# An antibody Fv against mouse RNA-binding protein 12B-A

On mouse RNA-binding protein 12B-A (Rbm12b1), the antibody covers a patch of loops and adjoining strands. Arginine and lysine side chains lie there among acidic, polar and a few hydrophobic residues.

Target sequence: FYVHLKNLSLNTNKRDLRNLFRDTDLTNDQIKFVYKDERRTRYAFVMFKNQKDYNTALGLHKTVLQYRPVLIDPVSR

Starting Fv: VH: QVQLVQSGAEVKKPGASVKVSCKGSGYEFTERYMHWVRQAPGQRLEWIGEINPSSGFTKYNQKFKGRVTLTVDISASTAYMELSSLRSEDTAVYYCARDEGYYDAFDIWGQGTLVTVSS VL: DVVMTQSPLSLPVTPGEPASISCRSSQSLVYSDDNTYLNWYLQKPGQSPQLLIYGVSNRFSGVPDRFSGSGSGTDFTLKISRVEAEDVGVYYCMQGKRYPYTFGQGTKVEIK

A model of the two together, with the target as the first chain:
């Protein structure tokens, strides 16, 4: 169960995402920031181990994190 | 409104250095990469490099290898470009430009700083 | 370096007529994230460049809908459906896929 996070602040780290998804069972190994070569992007992928956590995460779509609404999209692969 | 305001024009001799400032306002300074671009008279735009203000990450065009340094002062919301060992061919207008965030496009540009290198 | 080639380099136009500018890259601008890193700027006389189009076809905020971008891979086009006097200046394409980021030569659009 994967979601694609978009519009992240360049300051966002894995602890910030664990706090955003605090109602889920999320660990750092489930979070992967997207880089273009060495350059930090505003994207990340997060894997959830179950449907309940995945649905909880999708429900946080457009939650403001570090002054930016985080876009949370399902990934079907 | 979002603005980038650059320091004034500079006249330098060959071999000198120049440091151009770029103050950002109207947005969170650490949220966007800052780019530097120059334009010699009658020439195309030329990318110099970029800096991530939040991490200090920099990338430089190798054409300027060892002569350019990009820095920021977060508390002043100001980016700096220093170009050393100036030559006459470094005469150009120097721009700072803010990254749009997704396609590495430059959505807000400073007014430009003319640097003239003359013997 | 990725070479960006524009044509034409000079484009005299009659107000109200369409204009079209071509940009070709020496390699594909599609990155592994499926984004295409091709952007367009206008530099009006005596001004800083301003963003028109980003990611091939997305109009930047405040850019009139007479401007449109299209293309894929290595071949890109900027179109102005009806040129106005305020559209004069030099148009640049730019690639943002690979360091160093590079610009085309520019296309000077002027009223004839």
């Amino acid at each position: 169960f994967y979601v694609h996070l978009k519009n992240l602040s360049l300051n966002t780290n894995k602890r910030d995402l664990r706090n955003l998804f605090r109602d889920t069972d999320l660990t750092n190994d489930q979070i992967k920031f997207v880089y273009k070569d060495e350059r930090r992007t505003r994207y990340a992928f997060v894997m959830f181990k179950n449907q309940k956590d995945y649905n909880t995460a999708l429900g946080l779509h457009k939650t403001v994190l570090q002054y930016r609404p985080v876009l949370i999209d399902p990934v079907s692969r | 409104q979002v603005q980038l305001v650059q320091s004034g024009a500079e006249v330098k001799k060959p071999g000198a250095s120049v440091k151009v400032s770029c103050k950002g306002s109207g947005y969170e300074f650490t949220e966007r990469y800052m780019h530097w671009v120059r334009q010699a008279p009658g020439q195309r735009l030329e990318w110099i490099g970029e800096i991530n203000p939040s991490s200090g990450f920099t990338k430089y065009n190798q054409k300027f290898k060892g002569r350019v340094t990009l820095t920021v002062d977060i508390s002043a919301s100001t980016a700096y470009m220093e170009l050393s060992s100036l030559r006459s061919e470094d005469t150009a207008v120097y721009y700072c430009a803010r990254d749009e965030g997704y396609y590495d496009a430059f959505d807000i540009w400073g007014q430009g700083t003319l640097v003239t290198v003359s013997s | 370096d990725v070479v960006m080639t524009q044509s034409p380099l000079s484009l005299p136009v009659t107000p109200g007529e369409p204009a079209s500018i071509s940009c070709r890259s020496s390699q594909s601008l599609v990155y592994s994230d499926d984004n295409t890193y091709l952007n367009w700027y206008l530099q009006k006389p005596g001004q800083s460049p301003q963003l028109l189009i980003y990611g091939v076809s997305n109009r930047f905020s405040g850019v009139p809908d007479r401007f449109s971008g299209s293309g894929s891979g290595t071949d890109f086009t900027l179109k102005i459906s009806r040129v106005e006097a305020e559209d004069v200046g030099v148009y640049y394409c730019m690639q943002g896929k690979r360091y160093p980021y590079t610009f085309g030569q520019g296309t000077k659009v002027e009223i004839k």

Residues are numbered sequentially along each chain, without an antibody numbering scheme. The structures are computed, and every effect on binding is a prediction rather than a measurement. Each candidate is made from, and compared with, the best design so far, called the parent.

## The first heavy-chain loop and third light-chain loop

Our model suggests that heavy-chain p.Glu31Trp greatly hinders recognition of the target. In the parent, Glu31 forms salt bridges with target Arg42 and Arg68 and a hydrogen bond with target Ser9. The candidate has no reliable binding pose, plausibly because a bulky, neutral indole cannot replace a carboxylate beside these arginines. Glu31 stays.

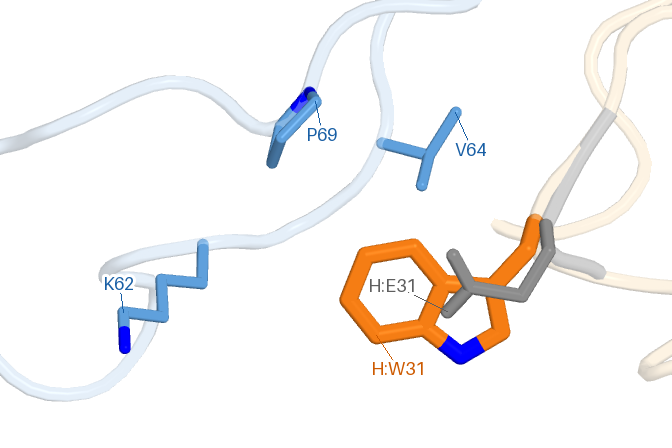
Heavy-chain p.Glu31Trp, with the parent overlaid on the new pose, shows the old side chain in gray, the new in orange, and target Lys62, Val64 and Pro69 in blue. The close-ups each come from a single predicted structure, whose polar contacts are dashed; the text follows the consensus of the predictions, so the two can differ.

Introducing light-chain p.Gly96Asp is predicted to lower binding. The backbone hydrogen bond to target Lys36 persists, but the added acid forms no salt bridge. Elsewhere, some contacts appear, while heavy-chain Glu31 loses its salt bridge to target Arg68 and heavy-chain Tyr102 its hydrogen bond to target Asn7. The cost may therefore be indirect, and Gly96 is retained.

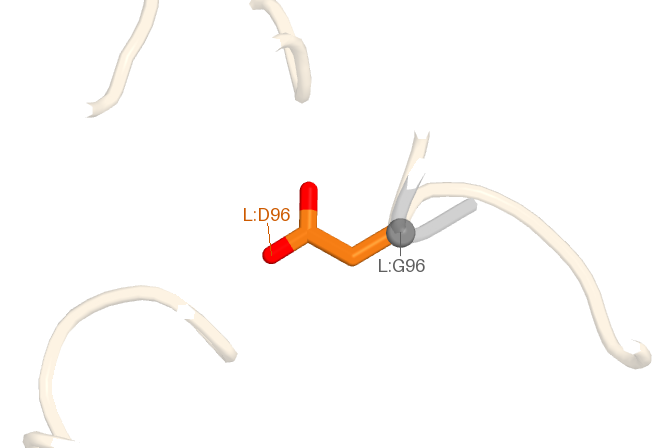
Light-chain p.Gly96Asp is shown with no target residue near enough to draw.

## Across the heavy-chain loops

Together, heavy-chain p.Phe57His and p.Tyr102Gln make the Fv bind worse in the model. The parent's Phe57 rests against target Glu38, while its Tyr102 hydrogen-bonds to target Asn7 and lies against Arg42 and Tyr43. The candidate cannot be placed with confidence. Reduced aromatic packing is a possible cause, but neither change can be blamed individually, and neither is kept.

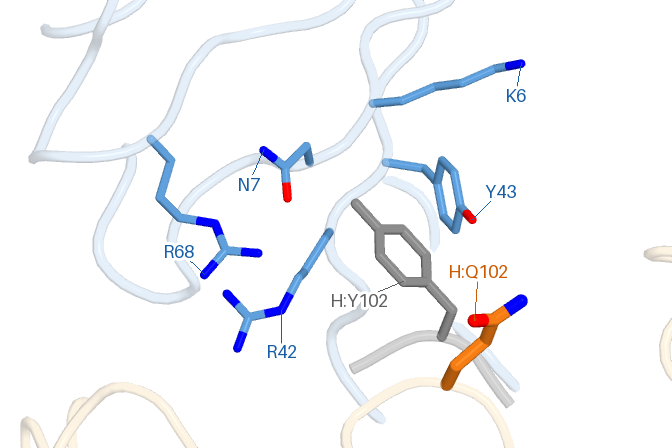
Heavy-chain p.Tyr102Gln is shown with target Lys6, Asn7, Arg42, Tyr43 and Arg68.

Our model suggests that heavy-chain p.Glu31Asp with p.Phe57Trp enhances recognition. The shorter Asp31 preserves the salt bridges to target Arg42 and Arg68 and the hydrogen bond to Ser9. The broader ring of Trp57 covers target Arg39 as well as Glu38. Preserved charge pairing with wider packing may explain the gain, although the two contributions cannot be separated. This candidate becomes the parent.

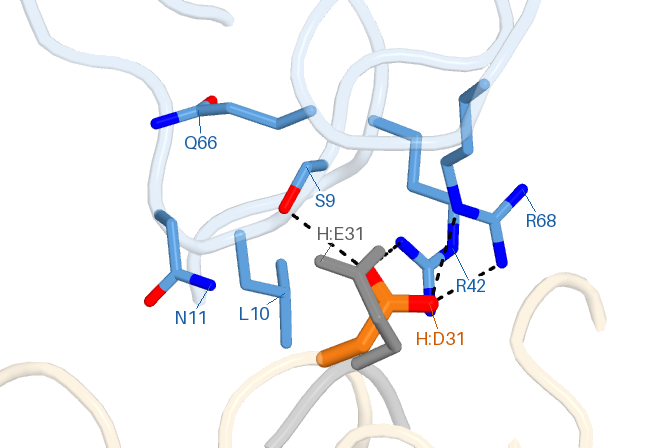
Heavy-chain p.Glu31Asp is shown with target Ser9, Leu10, Asn11, Arg42, Gln66 and Arg68.

Introducing heavy-chain p.Tyr33Trp is expected to lower binding. Tyr33 fits against target Leu10 and Arg39 and hydrogen-bonds to the backbone of Arg40. With tryptophan, the Fv adopts a different pose, in which the new ring meets target Arg15 and Arg18. The original niche seems to suit the size and hydroxyl of tyrosine, which stays.

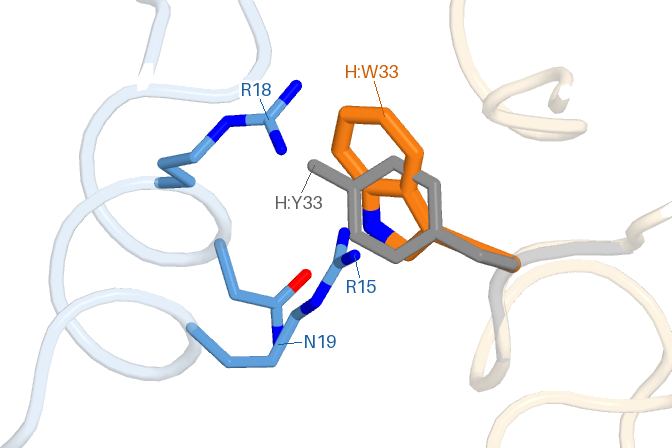
Heavy-chain p.Tyr33Trp is shown near target Arg15, Arg18 and Asn19, with the parent overlaid on the new pose.

## Light-chain position 97 and the heavy-chain aromatics

Light-chain p.Lys97Ser makes essentially no difference to predicted binding. Lys97 hydrogen-bonds to target Lys36 through its backbone, whereas serine only grazes Lys36 and Asp37. New hydrogen bonds, from heavy-chain Asp31 to the target Leu10 backbone and from heavy-chain Ser54 to target Asn11, may compensate. The parent is unchanged.

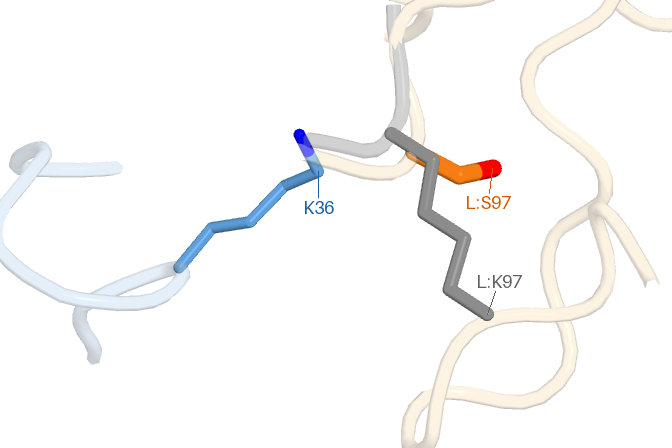
Light-chain p.Lys97Ser is shown with target Lys36.

Our model suggests that heavy-chain p.Tyr33Phe with p.Trp57Phe severely hinders recognition. Both parent rings contact target Arg39, and Tyr33 also bonds to the target Arg40 backbone. The changes remove a hydroxyl and shrink a ring, and no dependable pose emerges. Because the starting Fv docks with Phe57, the missing hydroxyl is a reasonable suspect, but this pair does not isolate it. Both changes are dropped.

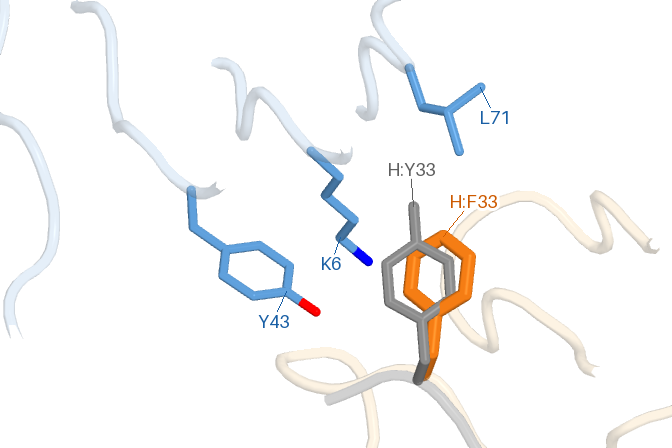
Heavy-chain p.Tyr33Phe is shown near target Lys6, Tyr43 and Leu71, with the parent overlaid on the new pose.

Introducing light-chain p.Lys97Gly is predicted to lower binding sharply. Glycine could in principle keep the backbone hydrogen bond to target Lys36, yet the model finds no convincing arrangement. Since serine is tolerated, loss of charge is an unlikely explanation. Glycine may instead leave the loop too flexible, and it is not adopted.

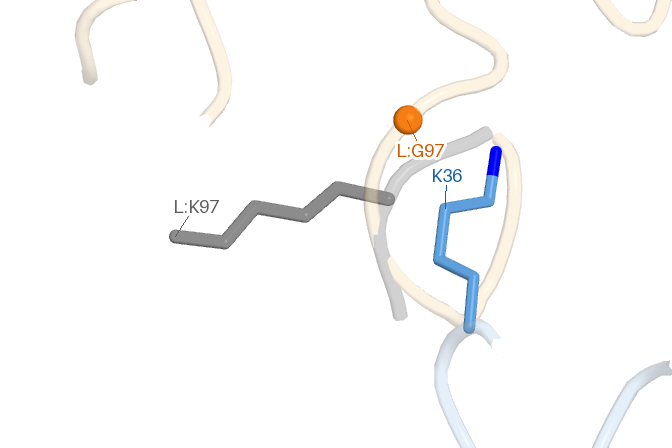
Light-chain p.Lys97Gly is shown with target Lys36.

Light-chain p.Lys97Thr makes the Fv bind slightly better in the model. The backbone hydrogen bond to target Lys36 gives way to a glancing contact, while heavy-chain Asp31 gains a bond to the target Leu10 backbone. That bond also appears with serine, so contacts alone do not explain the advantage. Threonine's branched side chain may steady the loop. The change is carried forward.

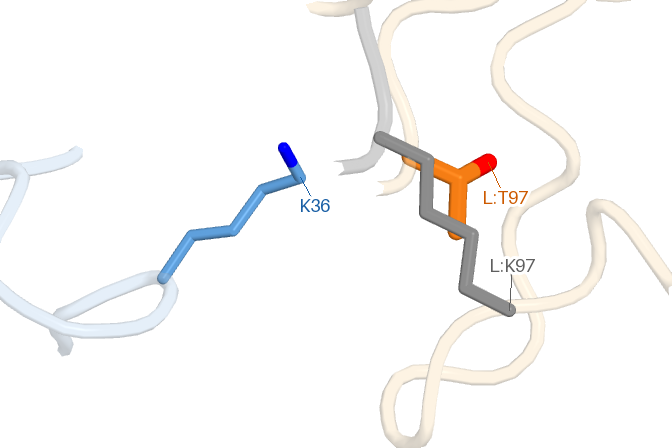
Light-chain p.Lys97Thr is shown with target Lys36.

## Beside target Arg42 and Arg68

Our model suggests that heavy-chain p.Arg32Tyr enhances recognition. Arg32 holds a positive charge close to target Arg42 and Arg68, whereas the neutral tyrosine hydrogen-bonds to Arg68. The gain probably reflects relief of repulsion together with the new polar contact. This candidate becomes the parent.

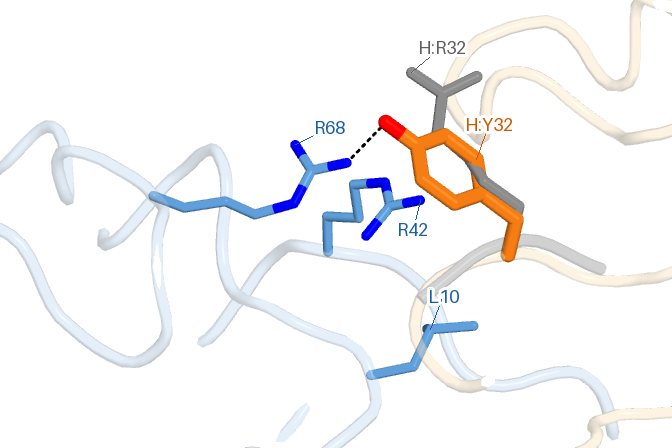
Heavy-chain p.Arg32Tyr is shown with target Leu10, Arg42 and Arg68.

Introducing heavy-chain p.Glu100Gln will probably lower binding, according to the model. Glu100 only brushes target Arg42, while glutamine makes a backbone hydrogen bond to it. These contacts do not account for a loss, although removing negative charge near a basic surface could weaken longer-range attraction. Glu100 stays.

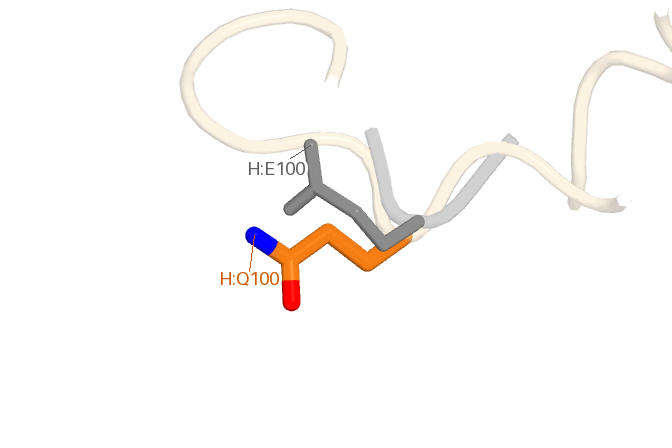
Heavy-chain p.Glu100Gln is shown with no target residue near enough to draw.

## Light-chain and heavy-chain sides of the site

Light-chain p.Tyr31Ala makes predicted binding far worse. The tyrosine lies against target Lys36 and Asp37 and hydrogen-bonds to both the backbone and side chain of Asp37. Alanine maintains no contact, presumably because it lacks both reach and a polar group. A new hydrogen bond from light-chain Tyr101 to target Lys36 apparently cannot compensate, and the parent stands.

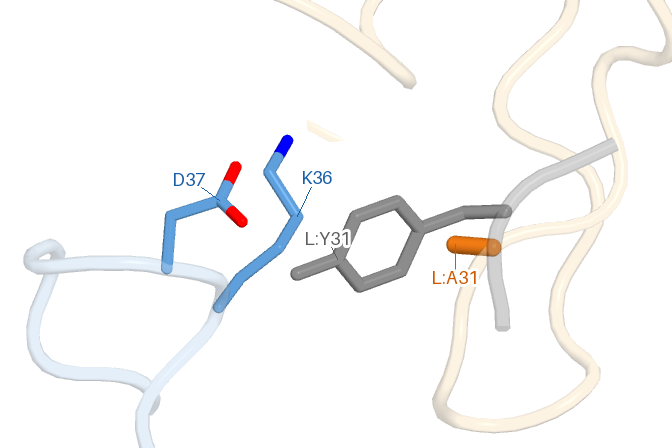
Light-chain p.Tyr31Ala is shown with target Lys36 and Asp37.

Our model suggests that heavy-chain p.Asp31Tyr strongly hinders recognition. Tyrosine touches target Ser9, Asn11, Gln66 and Tyr67 and keeps the backbone bond to Arg42. However, the salt bridges to Arg42 and Arg68 disappear, as does the bond from heavy-chain Tyr32 to target Arg68. As with tryptophan here, aromatic surface seems a poor substitute for complementary charge. Asp31 is retained.

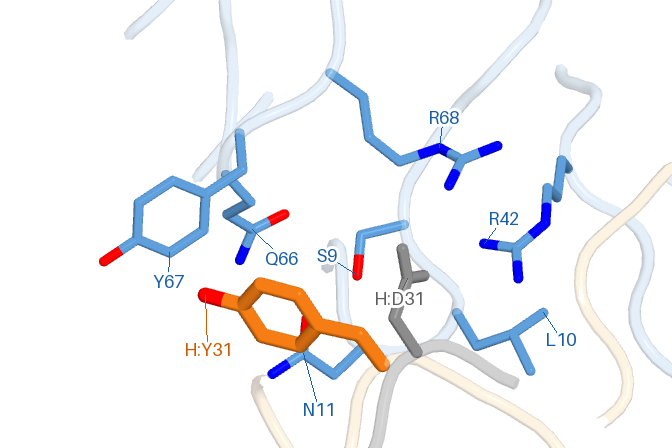
Heavy-chain p.Asp31Tyr is shown with target Ser9, Leu10, Asn11, Arg42, Gln66, Tyr67 and Arg68.

Introducing heavy-chain p.Tyr102Thr is expected to leave binding about the same. Tyr102 hydrogen-bonds to target Asn7 and leans on Arg42 and Tyr43, while threonine makes no lasting contact. New packing of heavy-chain Glu28 against target Tyr67, and of heavy-chain Tyr33 against target Arg40, may offset the loss. A well-connected residue can thus be replaceable, although the parent keeps Tyr102.

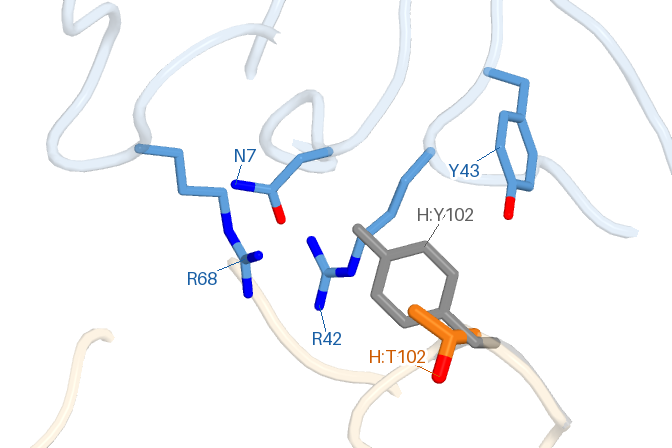
Heavy-chain p.Tyr102Thr is shown with target Asn7, Arg42, Tyr43 and Arg68.

## The whole interface

The best design combines heavy-chain p.Glu31Asp, p.Arg32Tyr and p.Phe57Trp with light-chain p.Lys97Thr. It is predicted to bind far better than the starting Fv, and its interface is modeled with moderate confidence.

Final Fv: VH: QVQLVQSGAEVKKPGASVKVSCKGSGYEFTDYYMHWVRQAPGQRLEWIGEINPSSGWTKYNQKFKGRVTLTVDISASTAYMELSSLRSEDTAVYYCARDEGYYDAFDIWGQGTLVTVSS VL: DVVMTQSPLSLPVTPGEPASISCRSSQSLVYSDDNTYLNWYLQKPGQSPQLLIYGVSNRFSGVPDRFSGSGSGTDFTLKISRVEAEDVGVYYCMQGTRYPYTFGQGTKVEIK

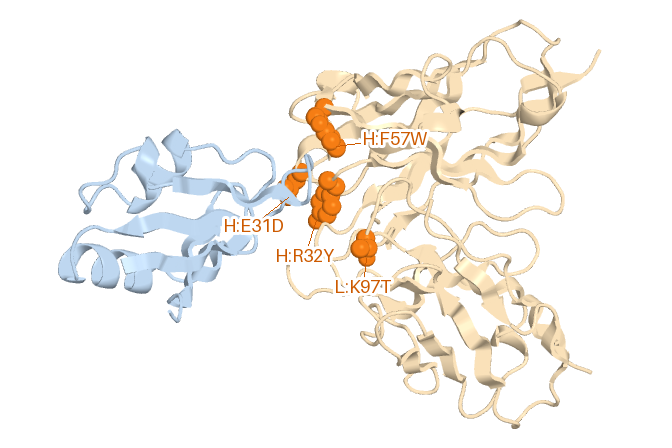
The whole complex shows the target in pale blue and the Fv in pale orange, with side chains that differ from the start as orange spheres.

The predictions favor an acid at heavy-chain position 31, facing target Arg42 and Arg68, with a neutral hydrogen-bonding tyrosine at position 32. Around target Arg39 they favor heavy-chain Tyr33 and Trp57, the latter's benefit being seen only together with Asp31. Heavy-chain Glu50, Asp99 and Asp104 also pair with that arginine, and heavy-chain Lys59 with target Glu38, although no candidate tests them. Heavy-chain Glu100 is probably best left acidic, while position 102 accepts threonine as well as tyrosine.

On the light chain, the predictions favor Tyr31 against target Lys36 and Asp37, glycine at position 96 and, narrowly, threonine at 97. They argue against truncating Tyr31, adding an acid at 96 or placing glycine at 97. On the heavy chain, they argue against a large aromatic at 31, positive charge at 32 and tryptophan at 33. In these models, the surface is best served by matched charges and by rings that combine packing with a well-placed hydrogen bond.